# Side-chain changes in a nanobody against YusQ

The target was the putative tautomerase YusQ: MPLVRIDLARGKTEHYRQTVGDVVYEAMIATLNVPADDRFQIIAEHSPNDFIVDQNYLGIKRTDDVIVIQVTLNAGRSVDLKRAFYKAVADGLHQRLDLRREDVFINLVETAKENWSFGNGEAQYA

The starting nanobody, numbered sequentially like the target rather than by an antibody scheme, was: EVQLVESGGGLVQPGGSLRLSCAASGRTFSNVSMGWYRQAPGKGRELVAGISGWRDRTGYADSVKGRFTISRDNAKNTLYLQMNSLRPEDTAVYYCAFEELVYRGGEYVWYDYWGQGTLVTVSS

Predicted complex (target, then binder):
Amino acid sequence: MPLVRIDLARGKTEHYRQTVGDVVYEAMIATLNVPADDRFQIIAEHSPNDFIVDQNYLGIKRTDDVIVIQVTLNAGRSVDLKRAFYKAVADGLHQRLDLRREDVFINLVETAKENWSFGNGEAQYA
Amino acid sequence: EVQLVESGGGLVQPGGSLRLSCAASGRTFSNVSMGWYRQAPGKGRELVAGISGWRDRTGYADSVKGRFTISRDNAKNTLYLQMNSLRPEDTAVYYCAFEELVYRGGEYVWYDYWGQGTLVTVSS
């Protein structure tokens, strides 16, 4: 079960933000072997003073339309699956929203099963 | 073999209502995100309403929010757009569409599928 954080600048429509969430969800199912119907997403909008993303890091030119996507998931996926995920998200957001691929920033955070508590103060995966 | 066929368009007076249908065939659409798009003369195609493959969560363009309702019947593989309080600026060809991620030739590729469209004209 992945937990997703999506951070972007204020000013986009509700449908825009929902589309970002849908693309990430569909890409996780297709490329990372995530079961269908497992969906936990936090989508947050930020004022310009609270959303600072380097516009040139590694020579990749970013704009104020940059979207930062962080996915926390259990370890065990191959690098090839992760690459497929990065590409699927960037391509999907470009195709649906005309977002530049340079403006898609993704970080995967792998964790162990015992690092989850879904409620009740219990470790359901441990 | 995937086909999308829109119907229900026509001429309607301002303030009137229409219900568009999109009959889908060639596969099951229960987990597929779908949408209604429109294209007015001389303008680009714009999204009007979407329905998520995840629990049918819906979203709308600001210009139609509160007036239009998207829904679907998974048993009939049919997507609907209920359009109320129609205005002349809603005049357009309306299309249903979806996109899916498909593994092909060693990579994942997004494919999009479109219907032929149905004309809605709002005029007195």
């Amino acid at each position: 079960m992945p937990l997703v954080r999506i951070d972007l600048a204020r000013g986009k429509t509700e449908h825009y933000r929902q589309t970002v969430g849908d693309v990430v969800y569909e890409a996780m199912i297709a490329t990372l072997n995530v079961p269908a119907d497992d969906r936990f997403q936090i989508i947050a909008e930020h004022s310009p003073n609270d959303f600072i993303v380097d516009q040139n890091y590694l020579g990749i030119k970013r704009t104020d339309d940059v979207i930062v996507i962080q996915v926390t998931l259990n370890a065990g996926r191959s690098v090839d699956l992760k690459r497929a995920f990065y590409k699927a998200v960037a391509d999907g957001l470009h195709q649906r929203l005309d977002l530049r691929r340079e403006d898609v920033f993704i970080n995967l955070v792998e964790t162990a099963k015992e690092n989850w508590s879904f409620g009740n103060g219990e470790a359901q995966y441990a | 073999e995937v086909q999308l066929v829109e119907s229900g368009g026509g001429l309607v007076q301002p303030g009137g209502s229409l219900r568009l249908s999109c009959a889908a065939s060639g596969r099951t659409f229960s987990n597929v995100s779908m949408g209604w798009y429109r294209q007015a003369p001389g303008k680009g195609r714009e999204l009007v309403a979407g329905i998520s493959g995840w629990r049918d969560r819906t979203g709308y363009a600001d210009s139609v929010k509160g007036r239009f309702t998207i829904s679907r019947d998974n048993a009939k593989n049919t997507l609907y757009l209920q359009m109320n309080s129609l205005r002349p600026e809603d005049t357009a060809v309306y299309y249903c569409a979806f996109e899916e991620l498909v593994y092909r030739g060693g990579e994942y590729v997004w494919y999009d599928y479109w219907g032929q469209g149905t004309l809605v004209t709002v005029s007195s």

Every structure and every effect on binding described here came from computation, not from experiment.

## Trial 1: E99->T + L101->F

E99->T + L101->F reduced predicted binding relative to the starting design, which remained the baseline. In the binder's CDR3, E99 had lain against target Q95 and R96, forming a salt bridge with the arginine, while L101 touched target A30 and A88. The variant could not be placed reliably. Threonine's lack of charge or phenylalanine's extra bulk could each have been responsible.

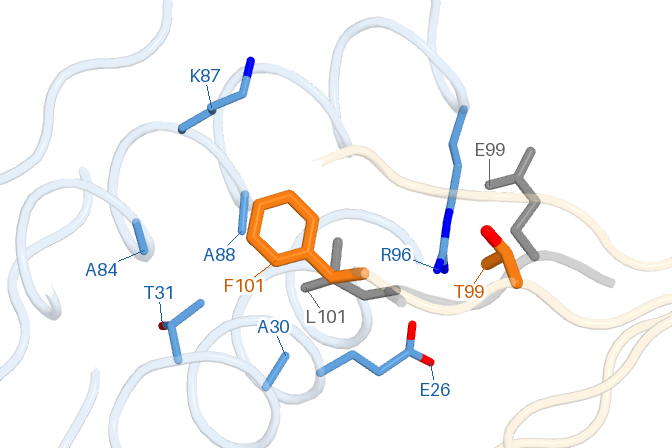
E99->T + L101->F near target E26, A30, A88 and R96, with old side chains gray, new ones orange and target residues blue. Throughout, dashed lines are the polar contacts of just the one model drawn; the text goes by what most predictions agree on, which may be fewer bonds.

## Trial 2: N31->G

With N31->G, predicted binding was essentially unchanged, and the change was not kept. Neither residue at this CDR1 position made lasting contact with the target, so removing the side chain apparently cost little.

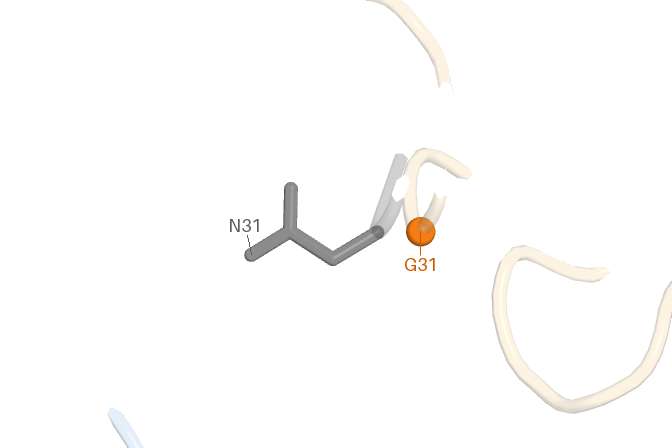
N31->G, with no target residue near enough to be drawn.

## Trial 3: W54->D + E99->I + Y108->M

W54->D + E99->I + Y108->M underperformed badly in silico and was discarded. The binder's W54, in CDR2, had rested on target Y25 and R39. Its Y108, in CDR3, had covered target A30, T31 and A84 and hydrogen-bonded to the A30 backbone. Both aromatic rings were removed along with the charge of E99, and no dependable pose emerged, leaving the cause unresolved.

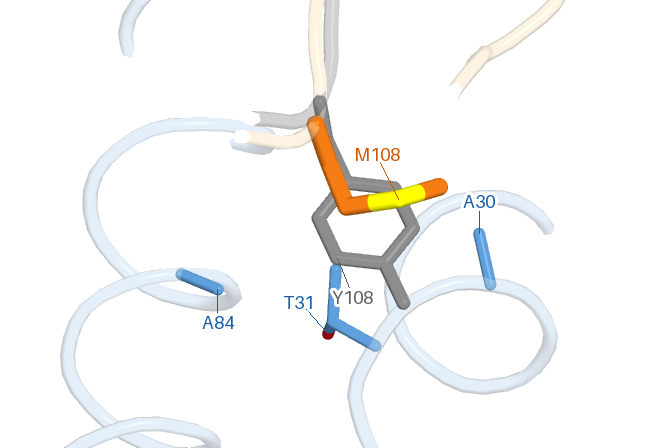
Y108->M beside target A30, T31 and A84.

## Trial 4: R55->K + W110->R

R55->K + W110->R sharply reduced predicted binding, and the baseline stood. The binder's R55 had no persistent contact, whereas W110 in CDR3 lay over target D91 and G92 and hydrogen-bonded to the A88 backbone. The variant's placement was uncertain. Losing tryptophan seemed the likelier cause, since glycine exposes a patch of helix that suits a flat ring better than a flexible, charged chain.

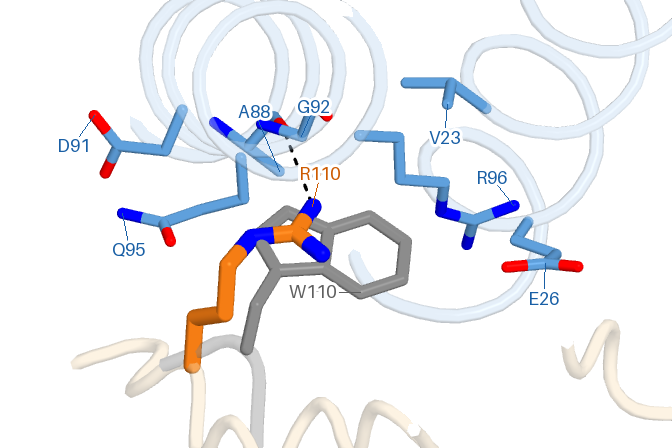
W110->R among target residues including A88, D91, G92 and R96.

## Trial 5: D112->L

D112->L left predicted binding about the same and was not adopted. Aspartate and leucine alike only grazed target Q95, suggesting that this CDR3 position was too peripheral for its charge to matter much.

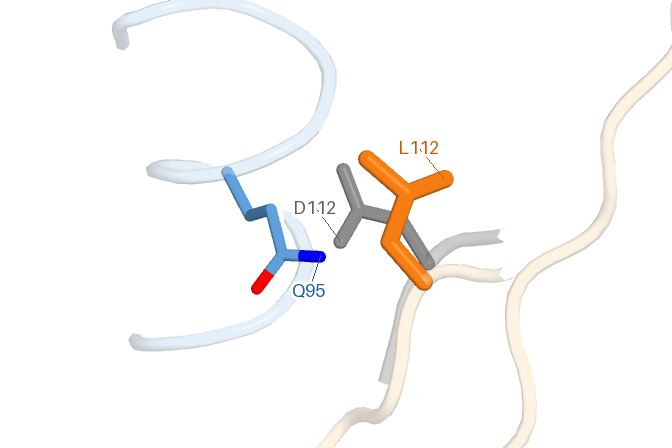
D112->L next to target Q95.

## Trial 6: G59->L + Y108->M

Predicted binding was greatly reduced by G59->L + Y108->M, so both were dropped. The binder's G59, in CDR2, had only brushed target H15 and Q18, and the variant had no trustworthy pose. Leucine may have fitted poorly on that polar surface, or methionine may have failed to replace the tyrosine's contacts around target A30.

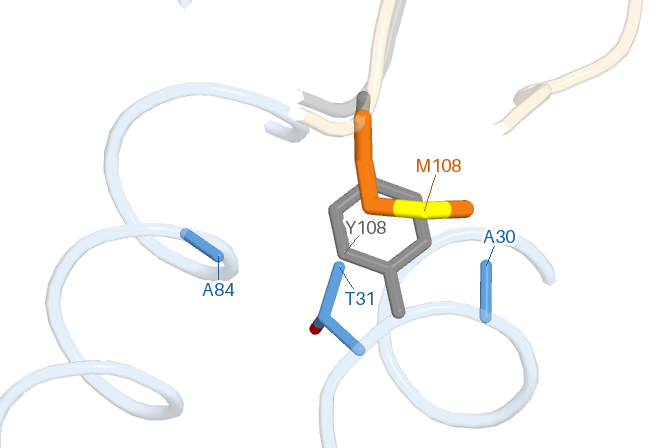
Y108->M with target A30, T31 and A84.

## Trial 7: V32->I + E99->Y

V32->I + E99->Y improved predicted binding by a large margin and became the baseline. Binder position 32, in CDR1, stayed out of regular contact. Y99 gave up the salt bridge but still lay against target Q95 and R96, whose long side chains can pack well on an aromatic face.

In CDR2, W54 gained a hydrogen bond to the backbone of target D37, and R55 formed a salt bridge with that aspartate. The nanobody may have settled better as a whole, though the two changes' shares could not be separated.

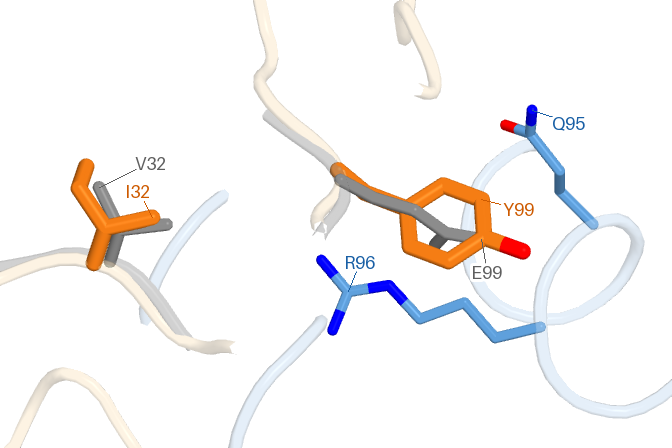
V32->I + E99->Y with target Q95 and R96.

## Trial 8: Y108->I + D112->E

Y108->I + D112->E left predicted binding effectively unchanged, and neither was retained. I108 lost the tyrosine's contact and hydrogen bond with target A30, keeping T31 and A84 and adding K87 and A88. The binder's Y103 came to rest on target T31, L81 and A84, while the longer E112 hydrogen-bonded to target Q95. Gains and losses apparently balanced.

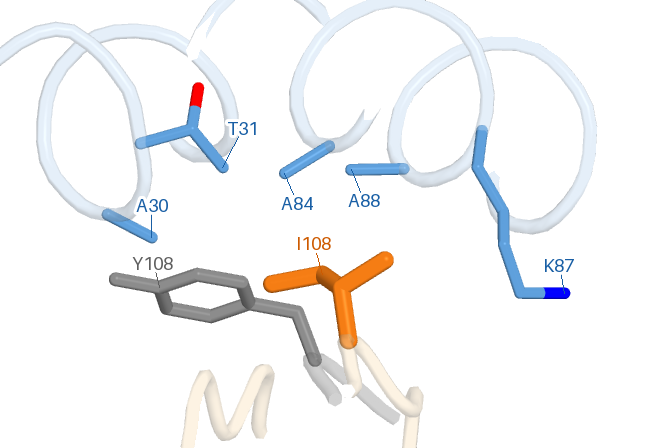
Y108->I among target A30, T31, A84, K87 and A88.

## Trial 9: S52->R + Y99->S + Y108->W

In silico, S52->R + Y99->S + Y108->W heavily underperformed the baseline and was rejected. In CDR2, S52 had hydrogen-bonded to target D22. R52 formed a salt bridge there and a hydrogen bond to target Q18, but brought positive charge close to target R39.

S99 scarcely reached the target, and W108 lost target A84 and the bond to A30. The binder's W54 also left target Y25, and the bridge from R55 to target D37 disappeared. The new ion pair evidently could not offset these losses.

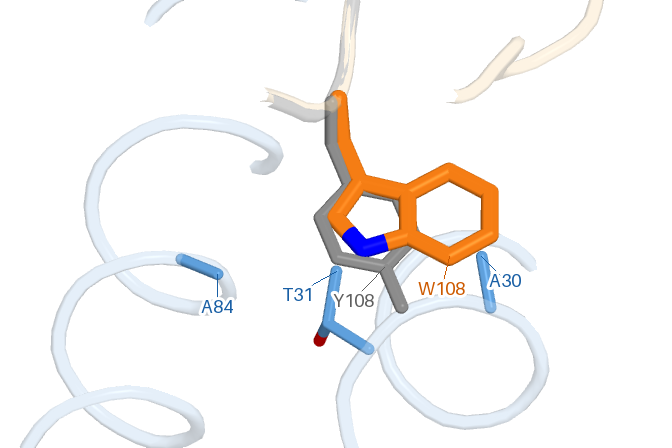
Y108->W beside target A30, T31 and A84.

## Trial 10: Y99->E + Y111->K

Y99->E + Y111->K strongly reduced predicted binding and was set aside. The restored glutamate touched target R96 without remaking its salt bridge and no longer packed against Q95. Binder position 111, in CDR3, had no stable contact before or after. Binder G59 and W110 gained contacts with target Q18 and Q95, respectively, but W54 and R55 lost their bonds to target D37. Removing either tyrosine could have contributed.

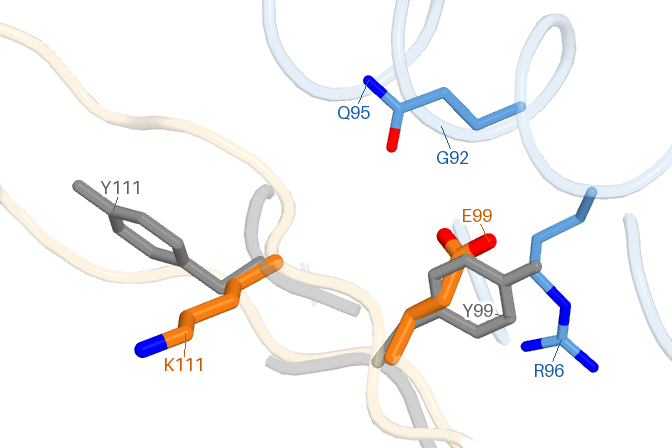
Y99->E + Y111->K with target G92, Q95 and R96.

## Trial 11: Y99->T

On its own, Y99->T reduced predicted binding, so tyrosine stayed. Threonine only skimmed target E26, Q95 and R96. The binder's D112 gained a hydrogen bond to target Q95, while R55 lost its bridge to target D37. This single change showed that position 99 mattered, probably because a large ring filled space that a short side chain left open.

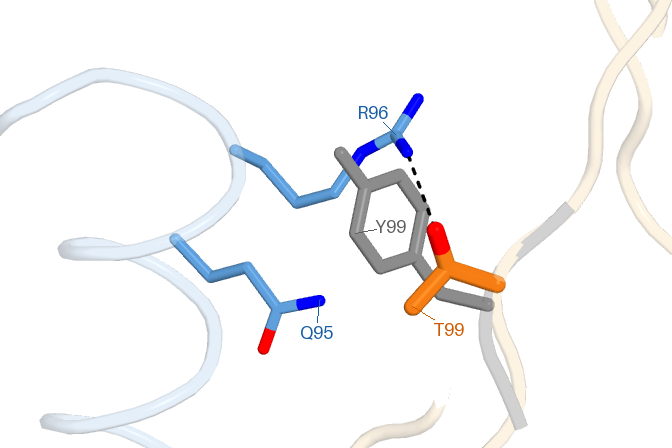
Y99->T next to target Q95 and R96.

## Trial 12: G59->Y + D112->E

Predicted binding was roughly unchanged with G59->Y + D112->E, and the baseline was kept. Where glycine had hardly touched, Y59 lay against target H15 and Q18 and hydrogen-bonded to D22. The binder's S52 gained a hydrogen bond to target R39, while E112 remained marginal. However, W54's packing and R55's salt bridge with target D37 were lost, perhaps cancelling the gains.

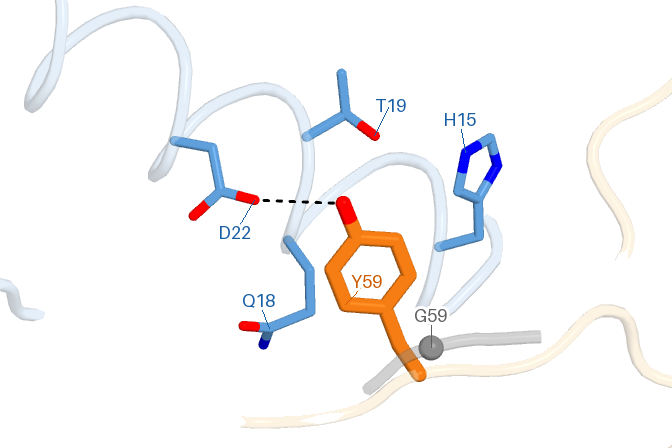
G59->Y among target H15, Q18, T19 and D22.

## Trial 13: R57->L + Y99->F + W110->N

R57->L + Y99->F + W110->N underperformed by a wide margin in silico and was not carried forward. In CDR2, L57 removed a positive charge near target R39 but gave up most of the contact with target Q18. F99 packed much as tyrosine had.

N110 kept the hydrogen bond to the target's A88 backbone and added one to Q95, yet lost the tryptophan's coverage of target E26, G92 and R96. New backbone hydrogen bonds appeared elsewhere, while those polar links that had held target D37 vanished. Lost packing was a plausible cause, though no change was isolated.

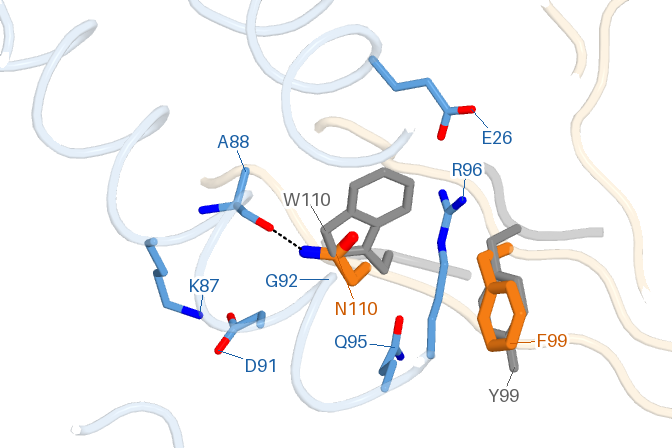
Y99->F + W110->N near target E26, A88, D91, G92, Q95 and R96.

## Trial 14: Y99->R + L101->D

Y99->R + L101->D reduced predicted binding severely, leaving the baseline in place. No convincing pose was found, so any explanation rested on the old contacts. Arginine could have been repelled by target R96, and aspartate would have put a charge against the methyl groups of target A30 and A88.

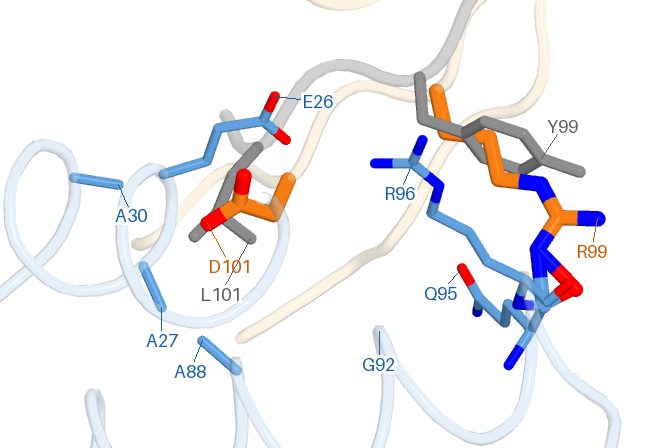
Y99->R + L101->D with target residues including A30, A88, Q95 and R96.

## Trial 15: S33->W + G59->Y + Y108->I

S33->W + G59->Y + Y108->I outperformed the baseline in silico and replaced it. In CDR1, W33 traded serine's hydrogen bond to target E26 for packing against target D22. Y59 covered target H15, Q18 and D22 and hydrogen-bonded to the aspartate, while I108 again sat on target T31, A84, K87 and A88. Binder S52 bonded to target R39, and binder Y103 reached target L81 and A84.

Y59 and I108 had each been neutral alongside D112->E. The gain might therefore have come from W33 or from the combination.

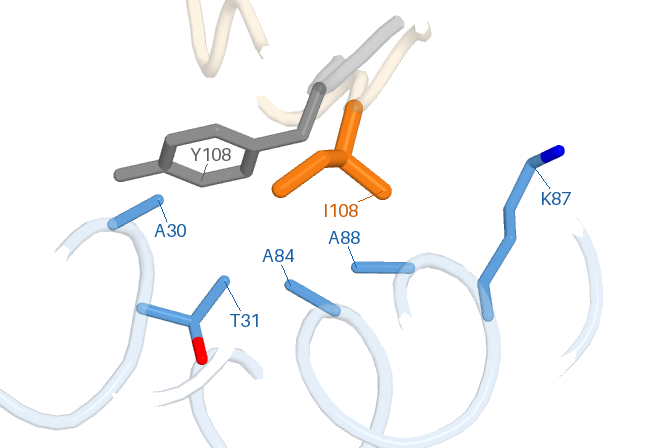
Y108->I against target A30, T31, A84, K87 and A88.

## Trial 16: Y111->L

Y111->L improved predicted binding and gave a new baseline, although neither side chain touched the target consistently. The binder's W33 gained contact with target R96, and the I108 backbone hydrogen-bonded to target K87. Meanwhile, binder Y103 left target L81 and A84, and W110 left target R96. These exchanges did not clearly explain the gain, which may have reflected a shift in CDR3's shape.

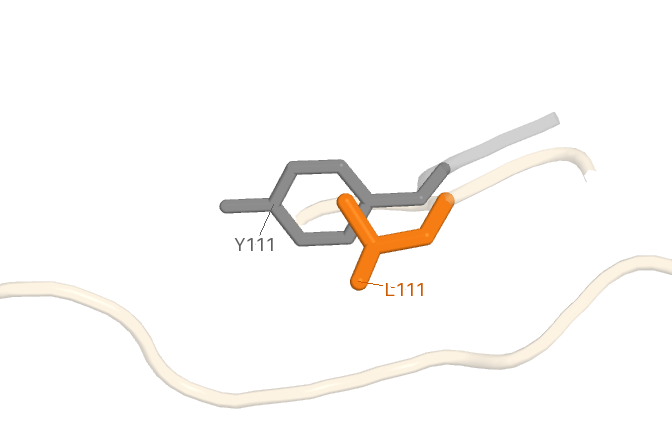
Y111->L, with no target residue close enough to appear.

## Trial 17: L101->R

With L101->R, predicted binding was greatly reduced, and leucine was retained. L101 had nestled among target A27, A30 and A88, and the variant could not be positioned with any certainty. This alanine patch probably offered neither room nor a polar partner for a long, charged side chain.

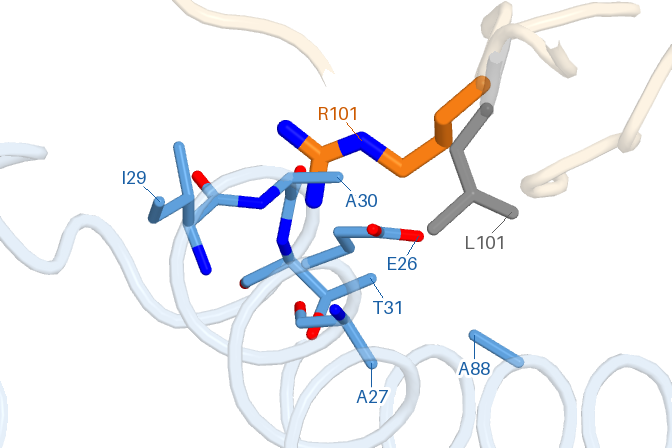
L101->R laid onto the earlier design's pose, near target A27, A30, T31 and A88.

## The resulting design

The best design came from trial 16 and carried V32->I + S33->W + G59->Y + E99->Y + Y108->I + Y111->L. It far outperformed the starting nanobody in silico, with a confidently predicted interface.

Its sequence was: EVQLVESGGGLVQPGGSLRLSCAASGRTFSNIWMGWYRQAPGKGRELVAGISGWRDRTYYADSVKGRFTISRDNAKNTLYLQMNSLRPEDTAVYYCAFYELVYRGGEIVWLDYWGQGTLVTVSS

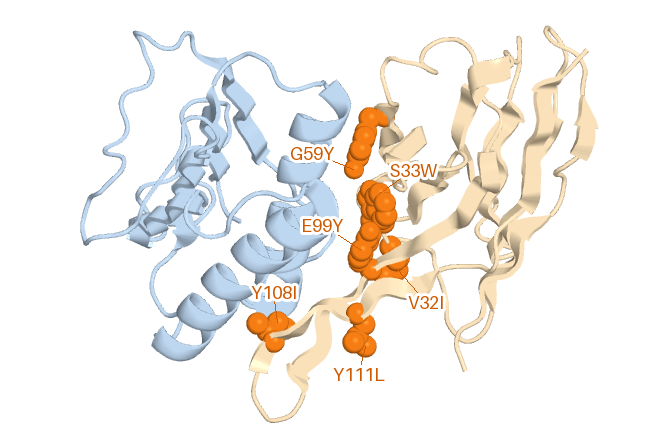
The whole final complex, with the target pale blue, the binder pale orange and side chains that differ from the start as orange spheres.

## What the predictions favored against YusQ

The predictions favored a CDR3 that covered the target's helices with aromatic and aliphatic side chains. Binder position 99 suited a large ring against target Q95 and R96, and position 101 suited leucine among target A27, A30 and A88. These had the most direct support, from single changes. W110 supplied a flat surface over target G92, and both variants lacking it fared poorly, though each carried other changes. Position 108 accepted tyrosine or isoleucine near target T31 and A84.

On the more polar side, the favored design combined aromatic packing with hydrogen bonds. Binder W33 and Y59 met target D22, S52 bonded to target D22 and R39, and W54 lay on target Y25, D37 and R39. Binder R57 bonded to target Q18, while framework L47 and K65 met target H15 and E14, respectively. Away from the contacts, leucine was preferred to tyrosine at binder position 111, and the changes tried at 31 and 112 appeared to matter little.

The predictions argued against charge at binder position 101, short side chains at 99 and, less directly, replacing W110 with a polar residue. An added salt bridge or hydrogen bond did not rescue variants that had given up broad packing.